User: The surface in question belongs to the lipoprotein LpqN from Micrococcus terreus: a broad stretch of β-sheet, rich in nonpolar and small polar side chains, bordered by helices and loops that carry several acidic residues. A three-helix minibinder is laid across it. These are the starting sequences.
Target: MNELHADVGTVTVPSWGLNFSVPAGWNVDDSGIDAGVLIVSTPDPWTAGFQPNLVLTMAAITADQDAADTVLREQQSLDAVLDESLADYRLVHLGPEPWGTPERDGVHRMAVYTGENGLPVMMSQWVARSDNREISMTFTYPVADFSWGIDGGRAMAESFVWSEAE
Starting binder: RRRRRRDDDDEDVETLLDWVGERMDDPEEFERLKRIVEEYLDDLSDLFDDDDDDDDDDDDDDLVALIRQLITNLFAFFYFFKKN

Here is the predicted structure of the unmutated complex.
């Protein structure tokens, strides 16, 4: 079931005001931080040779008073574009879910789609607003690895600590 | 001083697209990603325009955040399936 108490590594992004944990040995590509992107990937492929990956984005926003409703409405709009753009896209869940420490308003999406190589994958995505930034974290893994992927994605999201950006 | 540069949103999206374009080796996939983004931007601009009017920096920031998220989701879609 959930066996995520093995060794972990901490990823710290001071300019985005956050840090979080991933399993030890995962590869961190921090070359895009100034462009608002961070990529983490597993050291070894999983089912069908696919390398699961965690892609974070950051965008500046103006803080608003109804962040939870705003984020949900905007993610509902984006869902139509994902449905048009990703093959066989099927939304499993999209709803409000505060996350991180301290908690920030956000949403959680779970969806499946078919990769260009024909592999069905699960997309577990968390989006939150912290101060004047919006962060999304998307974990993509083969559907066949669902038991590990869903628990692992949630553990990584729960490890987020929000702080002031430096 | 990021607050002083609120009208820099177009530059932020362009910087992300440059980073993505450098990492995507297939130019046809990058052009397809850009087309999807441009169509989404047009559709979303219509959604946000009706609600207001006067000065809508908040709506522009929200649009940019969605565009950046879409770009990175599409990037991951093209990038991570090339291994096999």
């Amino acid at each position: 079931m959930n066996e995520l108490h093995a060794d972990v590594g901490t990823v710290t992004v001071p300019s985005w005001g956050l840090n979080f944990s991933v399993p030890a040995g995962w590869n961190v590509d921090d070359s895009g931080i100034d462009a608002g992107v961070l990529i983490v990937s597993t050291p070894d492929p999983w089912t069908a040779g696919f390398q699961p990956n965690l892609v974070l984005t950051m965008a500046a926003i103006t803080a608003d008073q109804d962040a939870a409703d705003t984020v949900l409405r905007e993610q509902q709009s984006l869902d139509a574009v994902l449905d048009e753009s990703l093959a066989d896209y099927r939304l499993v869940h999209l709803g409000p879910e505060p996350w991180g420490t301290p908690e920030r308003d956000g949403v959680h999406r779970m969806a499946v789609y078919t990769g260009e190589n024909g592999l069905p994958v699960m997309m577990s995505q968390w989006v939150a607003r912290s101060d004047n930034r919006e962060i999304s974290m998307t974990f993509t893994y083969p559907v066949a690895d669902f038991s590990w992927g869903i628990d692992g994605g949630r553990a990584m999201a729960e490890s987020f600590v929000w702080s002031e950006a430096e | 001083r990021r607050r002083r540069r609120r009208d820099d949103d177009d530059e932020d999206v362009e910087t992300l697209l440059d980073w993505v374009g450098e990492r995507m080796d297939d130019p046809e996939e990058f052009e397809r990603l850009k087309r999807i983004v441009e169509e989404y931007l047009d559709d979303l601009s219509d959604l946000f325009d009706d609600d207001d009017d006067d000065d809508d920096d908040d709506d522009d920031d929200d649009l940019v955040a969605l565009i950046r998220q879409l770009i990175t989701n599409l990037f991951a879609f093209f990038y991570f399936f090339k291994k096999n």
How far can the answers be trusted?

Reply: The structures and every effect on binding come from computation, not from experiment, so whether any of these designs really binds is unknown. In the starting model, the binder's helix 1 lies near the target's D29 to I39, helix 2 near its S77 to S85, and helix 3 crosses the sheet. Each variant is compared with the best design so far.

User: Start with D61K+R68L. D61 is in the loop before helix 3 and R68 is in that helix. What happens?

Reply: The pair is predicted to improve binding, and it is carried forward. D61 lies against the target's I61 and hydrogen-bonds to T62, while K61 only brushes T70 and E74. R68 gives up hydrogen bonds to the backbone of A35 and M58, but L68 still rests on A59. A nonpolar leucine probably suits that alanine, though the two mutations aren't separated.

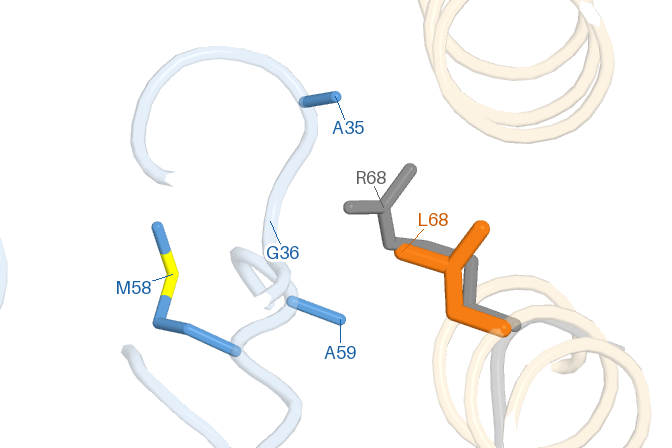
R68L near the target's A35, M58 and A59, with the old side chain in gray, the new one in orange and the target's residues in blue. In every panel, a dashed line is a polar contact in that particular model; a bond that most other predictions lack is treated as absent in the text.

User: Next, R32Q+Y40L, both in helix 2.

Reply: Predicted affinity falls, so the best design so far stays as it was. Y40 touches the target's S77, L78 and V81 and hydrogen-bonds to S77; L40 keeps only V81. R32 merely grazes S85, and Q32 has no steady contact. Leucine can't replace tyrosine's hydrogen bond, which may contribute, but the pair doesn't show which mutation matters.

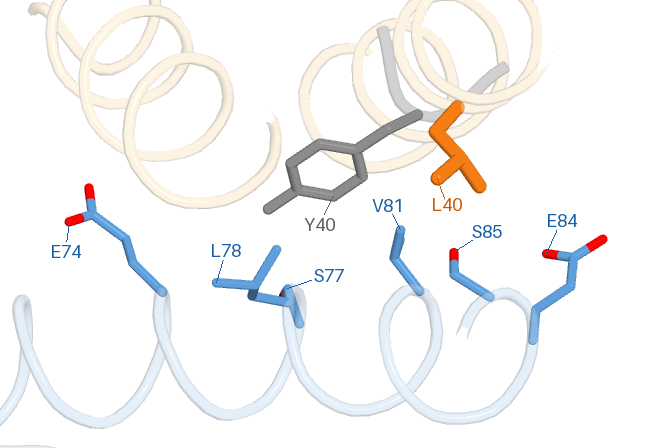
Y40L near the target's S77, L78 and V81.

User: What about L16I in helix 1 together with I36E in helix 2?

Reply: This variant is expected to hurt binding and is set aside. I16 keeps the contact L16 has with the target's V37. At position 36, isoleucine's packing against S85 gives way to a hydrogen bond from glutamate to the same serine. Nearby, Y40 loses its packing against S77. These small changes don't clearly explain the drop.

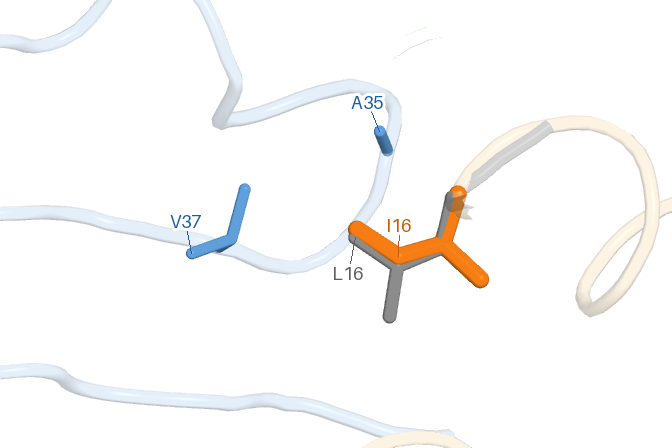
L16I beside the target's A35 and V37.

User: Now D62S+A76V, at opposite ends of helix 3.

Reply: Here the modelled interaction gets stronger, and both mutations are carried forward. D62 sits against the target's I61, close to the acidic E74; S62 hydrogen-bonds to E74 instead. A76 only skims N53 and V55, whereas V76 reaches T140. Removing a negative charge near E74 is a likely benefit, and the larger valine may add to it, but the shares are unknown.

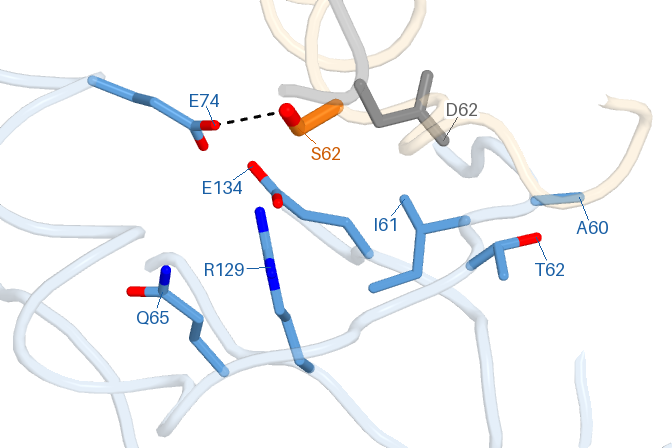
D62S near the target's I61 and E74.

User: Try D55S+K82P, in two loops of the binder.

Reply: Predicted affinity is essentially unchanged, so the best design so far stands. Neither D55 nor S55 has a steady contact with the target. K82 grazes E116, and P82 grazes G49 and N117 instead. With so little contact at either position, a flat result is unsurprising.

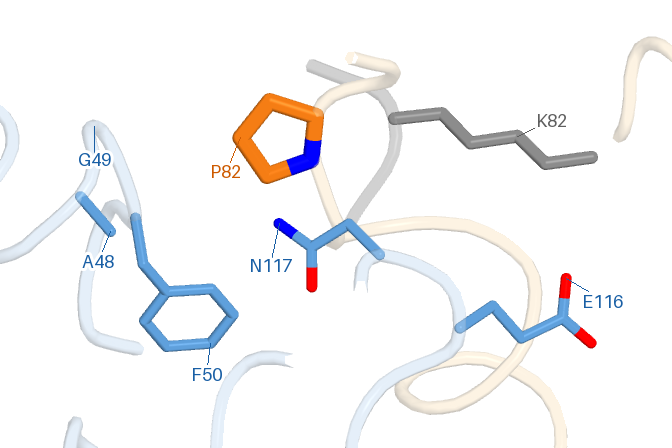
K82P near the target's G49, E116 and N117.

User: And K82P with F48L, at the end of helix 2?

Reply: Again there is no real change in predicted binding, and nothing is carried forward. F48 just reaches the target's E74, while L48 has no steady contact. P82 makes the same faint contacts with G49 and N117 as before. Both positions appear to lie at the edge of the interface, where side-chain identity counts for little.

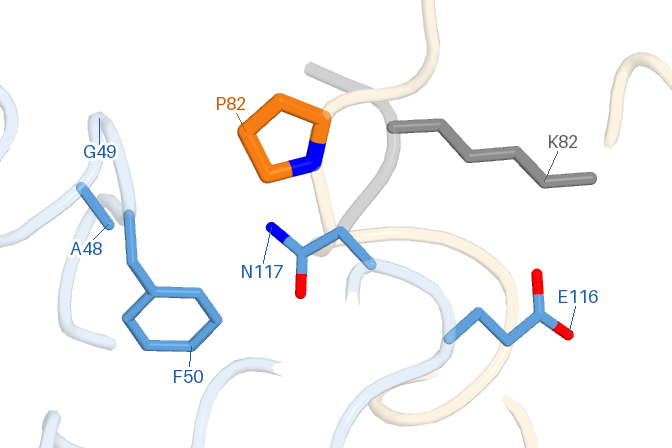
K82P beside the target's G49, E116 and N117.

User: L66V+F78W changes two more helix 3 residues. How does it do?

Reply: It is predicted to bind about as well as the best design so far, which is kept. V66 touches the target's E74 and L78 just as L66 does, probably because both side chains are nonpolar and similar in size. F78 has only a glancing contact with E116, and W78 has none that is steady. Elsewhere, W19 loses I39 but gains a hydrogen bond to the backbone of S31.

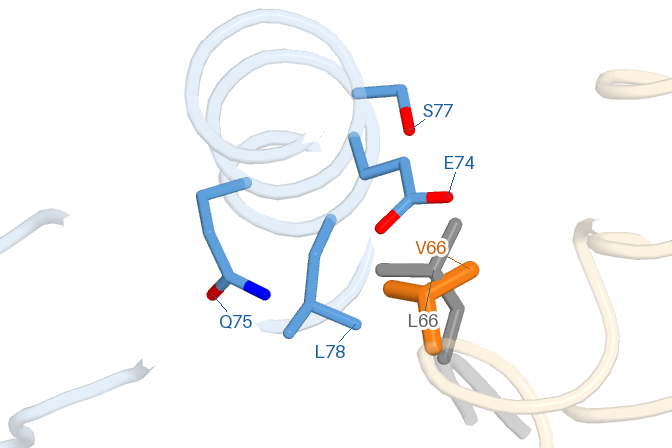
L66V against the target's E74 and L78.

User: What does V64D+F81I do? V64 is in helix 3, and F81 is in the loop just after it.

Reply: Predicted affinity falls sharply, and the variant is dropped. F81 spans the target's F50, Y113, G115, N117, L119 and V121; I81 keeps only the first three. V64 lightly touches A59, and D64 has no steady contact. N73 also loses M123 and its hydrogen bond to Q125. A charge placed beside nonpolar A59 may be part of the cost, but the blame can't be divided between the two mutations.

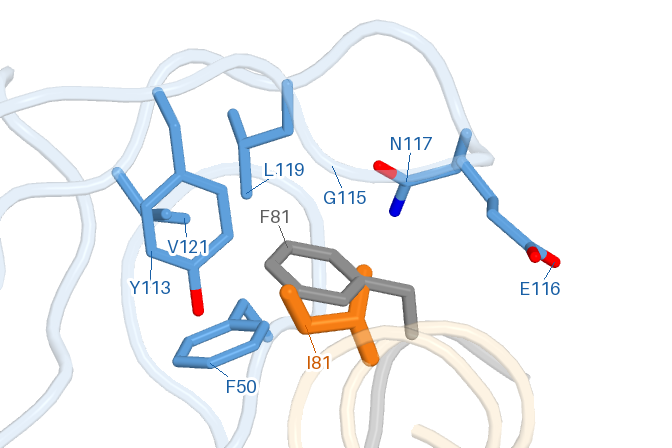
F81I among the target's F50, Y113, L119 and V121.

User: Take Y40G+F77Y, which strips one side chain and adds a hydroxyl to another.

Reply: The modelled interaction is about as strong as before, so the best design so far remains. G40 gives up the hydrogen bonds and nearly all the packing Y40 has with the target's S77, L78 and V81, though L44 now packs against S77 and L78. Y77 stays against L86, Y113 and E116. L44 may cover for the missing tyrosine, so the loss of Y40's contacts alone is a weak explanation for the drop with R32Q+Y40L.

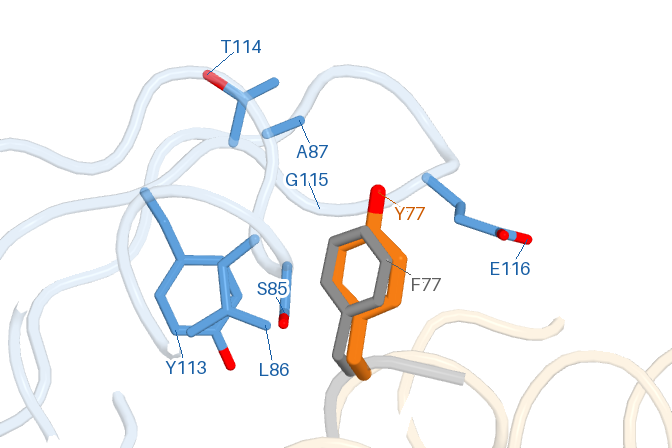
F77Y near the target's L86, Y113, G115 and E116.

User: F77Y also comes with D60E, in the loop before helix 3. Does that differ?

Reply: No clear difference is predicted, and the best design so far stays in place. D60 sits uncomfortably near the target's E74, like charge facing like. E60 has the same charge but no steady contact. Y77 keeps L86, Y113 and E116 while losing A87. Tyrosine is still aromatic, which probably explains why it is tolerated.

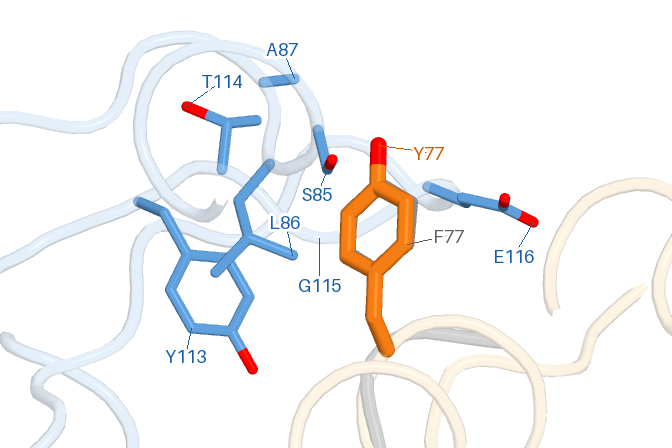
F77Y beside the target's L86, A87, Y113 and E116.

User: Now a bulkier pair: T72F in the middle of helix 3, and F81W.

Reply: Binding is predicted to be badly impaired, so neither mutation is kept. F72 touches the same target residues as T72: V37, V55 and T57. W81 holds on to F50, G115 and N117 but loses Y113, L119 and V121. Phenylalanine's extra bulk at 72 may be hard to fit, but the contacts don't prove it, and the pair leaves the cause open.

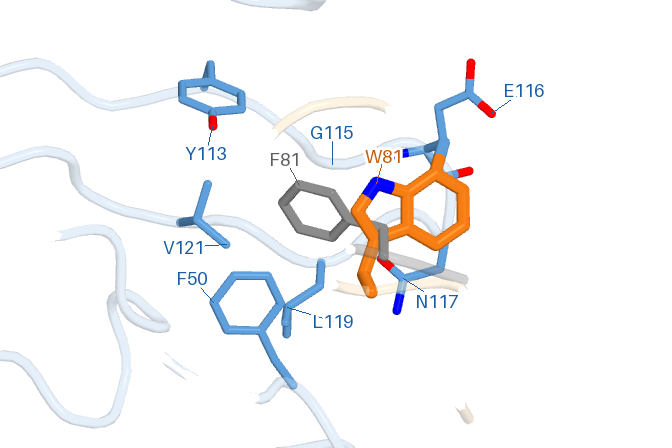
F81W near the target's F50, Y113, L119 and V121.

User: How about R23V in helix 1 with Q69N in helix 3?

Reply: A large loss of predicted affinity follows, and the best design so far is unchanged. R23 hydrogen-bonds to the target's S31, which nonpolar V23 can't do. Q69 hydrogen-bonds to Q75 and Q125 while lying against L78, Q125 and S136. N69 keeps L78 and gains a hydrogen bond to S136, but loses both glutamine partners. Asparagine's shorter side chain is a likely reason for that, although R23V may share the cost.

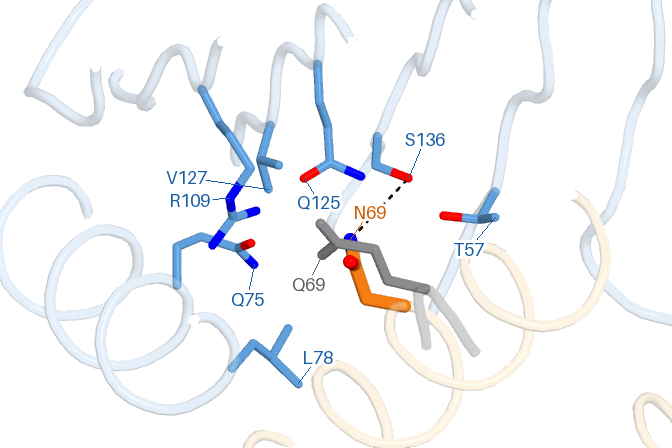
Q69N near the target's Q75, L78, Q125 and S136.

User: Next, W19Y in helix 1 and R32E in helix 2.

Reply: Predicted binding holds level, and the variant isn't adopted. Y19 keeps the hydrogen bond to the target's S31 and the packing against S31, G32, A35 and V37; only I39 is lost. R32's faint contact with S85 disappears in E32. Tyrosine, also aromatic and able to hydrogen-bond, seems a fair stand-in for tryptophan here.

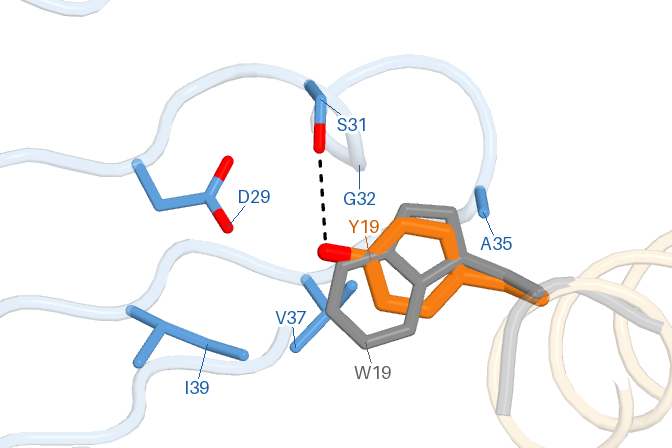
W19Y against the target's S31, G32, A35, V37 and I39.

User: And R32I with F77Y?

Reply: This one is expected neither to help nor to hurt noticeably, so the best design so far is retained. I32 has no steady contact with the target, and R32 had little to lose. Y77 again keeps L86, Y113 and E116 without A87. I36 no longer packs against S85, apparently at no great cost.

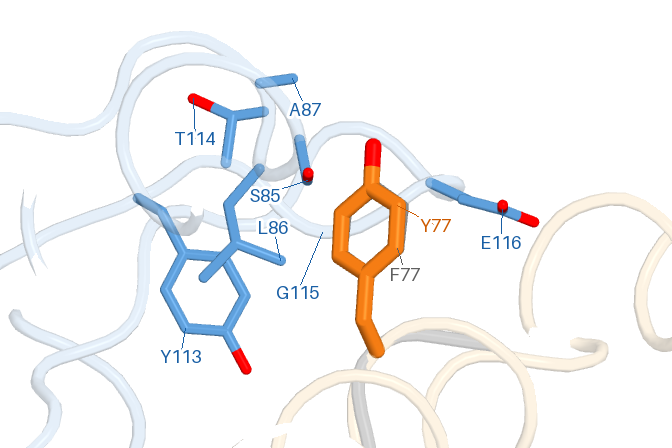
F77Y near the target's L86, A87, Y113 and E116.

User: What if both aromatics at the end of helix 3 become tryptophan, F80W+F81W?

Reply: The predicted strength stays about the same, and the phenylalanines remain. W80 keeps the target's F50 and N53, adds I39 and S41, and hydrogen-bonds to the backbone of Q51. W81 keeps F50 and N117 and gains E116, but loses Y113, G115, L119 and V121. The larger side chain at 80 may offset what is lost at 81.

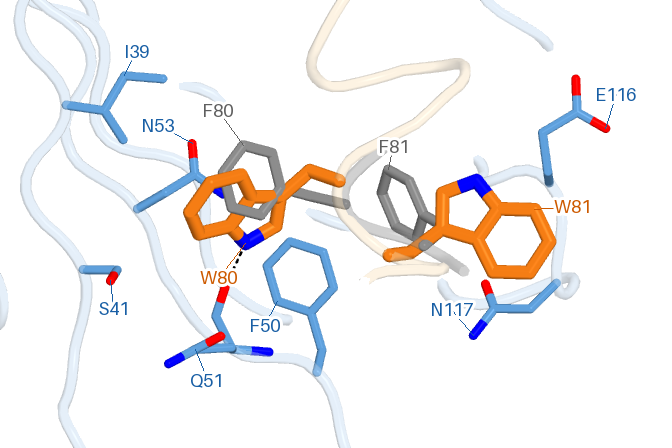
F80W and F81W near the target's I39, F50, Q51 and N117.

User: E29R+D60E reverses a charge in helix 2. What comes of it?

Reply: Little changes in predicted affinity, and the best design so far is kept. E29 lies near the target's E116, like charge against like, whereas R29 forms a salt bridge with it. R32 gains one to E116 too. E60 has no steady contact in place of D60's closeness to E74. The contacts alone would suggest a gain, and they don't explain why none is predicted.

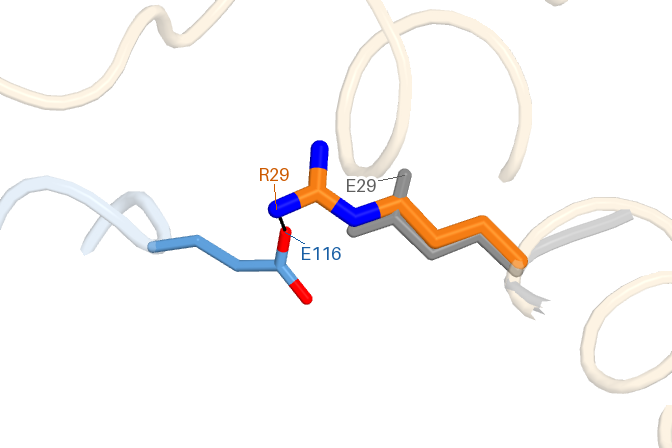
E29R facing the target's E116.

User: Consider T72G+F77R, both in helix 3.

Reply: The modelled interaction is neither clearly stronger nor clearly weaker, so nothing is carried forward. G72 only grazes the target's V55 and T57, where T72 packs against both and V37. R77 loses A87 and Y113 but keeps L86, forms a salt bridge with E116 and hydrogen-bonds to the backbone of S85. Arginine's positive charge beside E116 may compensate for the missing aromatic ring.

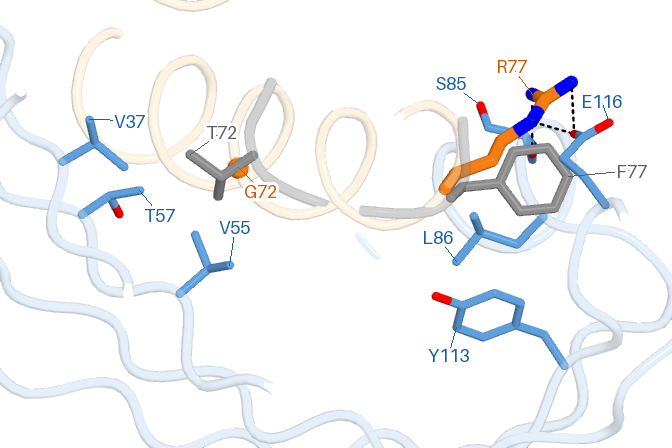
F77R and T72G near the target's V37, V55, L86 and E116.

User: Then F77L+F81Y?

Reply: It is predicted to impair binding, and the best design so far stays. L77 keeps the target's L86 and E116 and picks up G115, but loses A87 and Y113. Y81 retains F50 and G115 and gains E116, while Y113, N117, L119 and V121 drop away. Tyrosine's polar hydroxyl may suit nonpolar L119 and V121 less well, but F77L could also contribute.

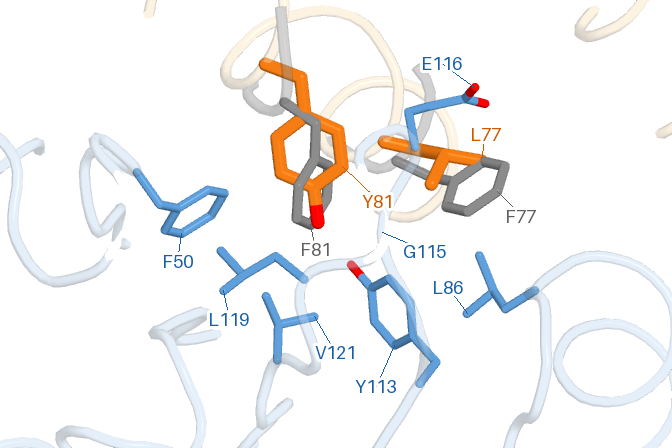
F81Y and F77L near the target's F50, L86, Y113 and L119.

User: Which design is the overall best?

Reply: It is the starting binder with D61K+R68L+D62S+A76V, and its predicted affinity is higher than the start's.
Final binder: RRRRRRDDDDEDVETLLDWVGERMDDPEEFERLKRIVEEYLDDLSDLFDDDDDDDDDDDDKSLVALILQLITNLFVFFYFFKKN

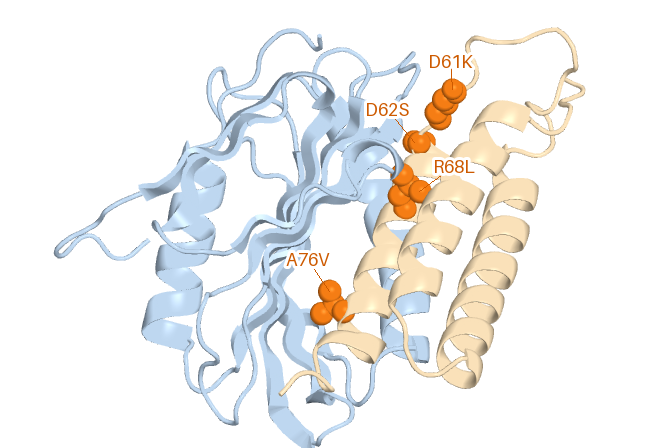
The whole final complex, with the target in pale blue, the binder in pale orange and the side chains that differ from the start as orange spheres.

User: So what does this target want from a binder?

Reply: The predictions favor a helix 3 that meets the sheet with mostly nonpolar side chains and a few well-placed polar ones. Leucine at 68 against A59 and valine at 76 near T140 both belong to improved pairs, as do K61 and S62 near the acidic E74. Less negative charge there looks sensible, though no single mutation was isolated.

Phenylalanine at 81 is the safest choice for the patch formed by F50, Y113, L119 and V121. Isoleucine, tyrosine and tryptophan there all lose contacts and appear in weaker variants, but tryptophan holds level alongside F80W. Glutamine at 69, reaching Q75 and Q125, and arginine at 23, reaching S31, are also worth keeping, since changing them together is costly. Position 19 suits an aromatic that can hydrogen-bond to S31.

Other positions are more forgiving. Position 77 accepts tyrosine, and arginine in the one pair that has it; 66 accepts valine. Positions 32, 60 and 82 make little difference in most pairs, and Y40 can become glycine in one variant despite its many contacts. What to avoid, with the doubt that paired mutations leave, is an acidic residue at 64 or 36, phenylalanine at 72, and trading F81's broad nonpolar contact for something smaller or more polar.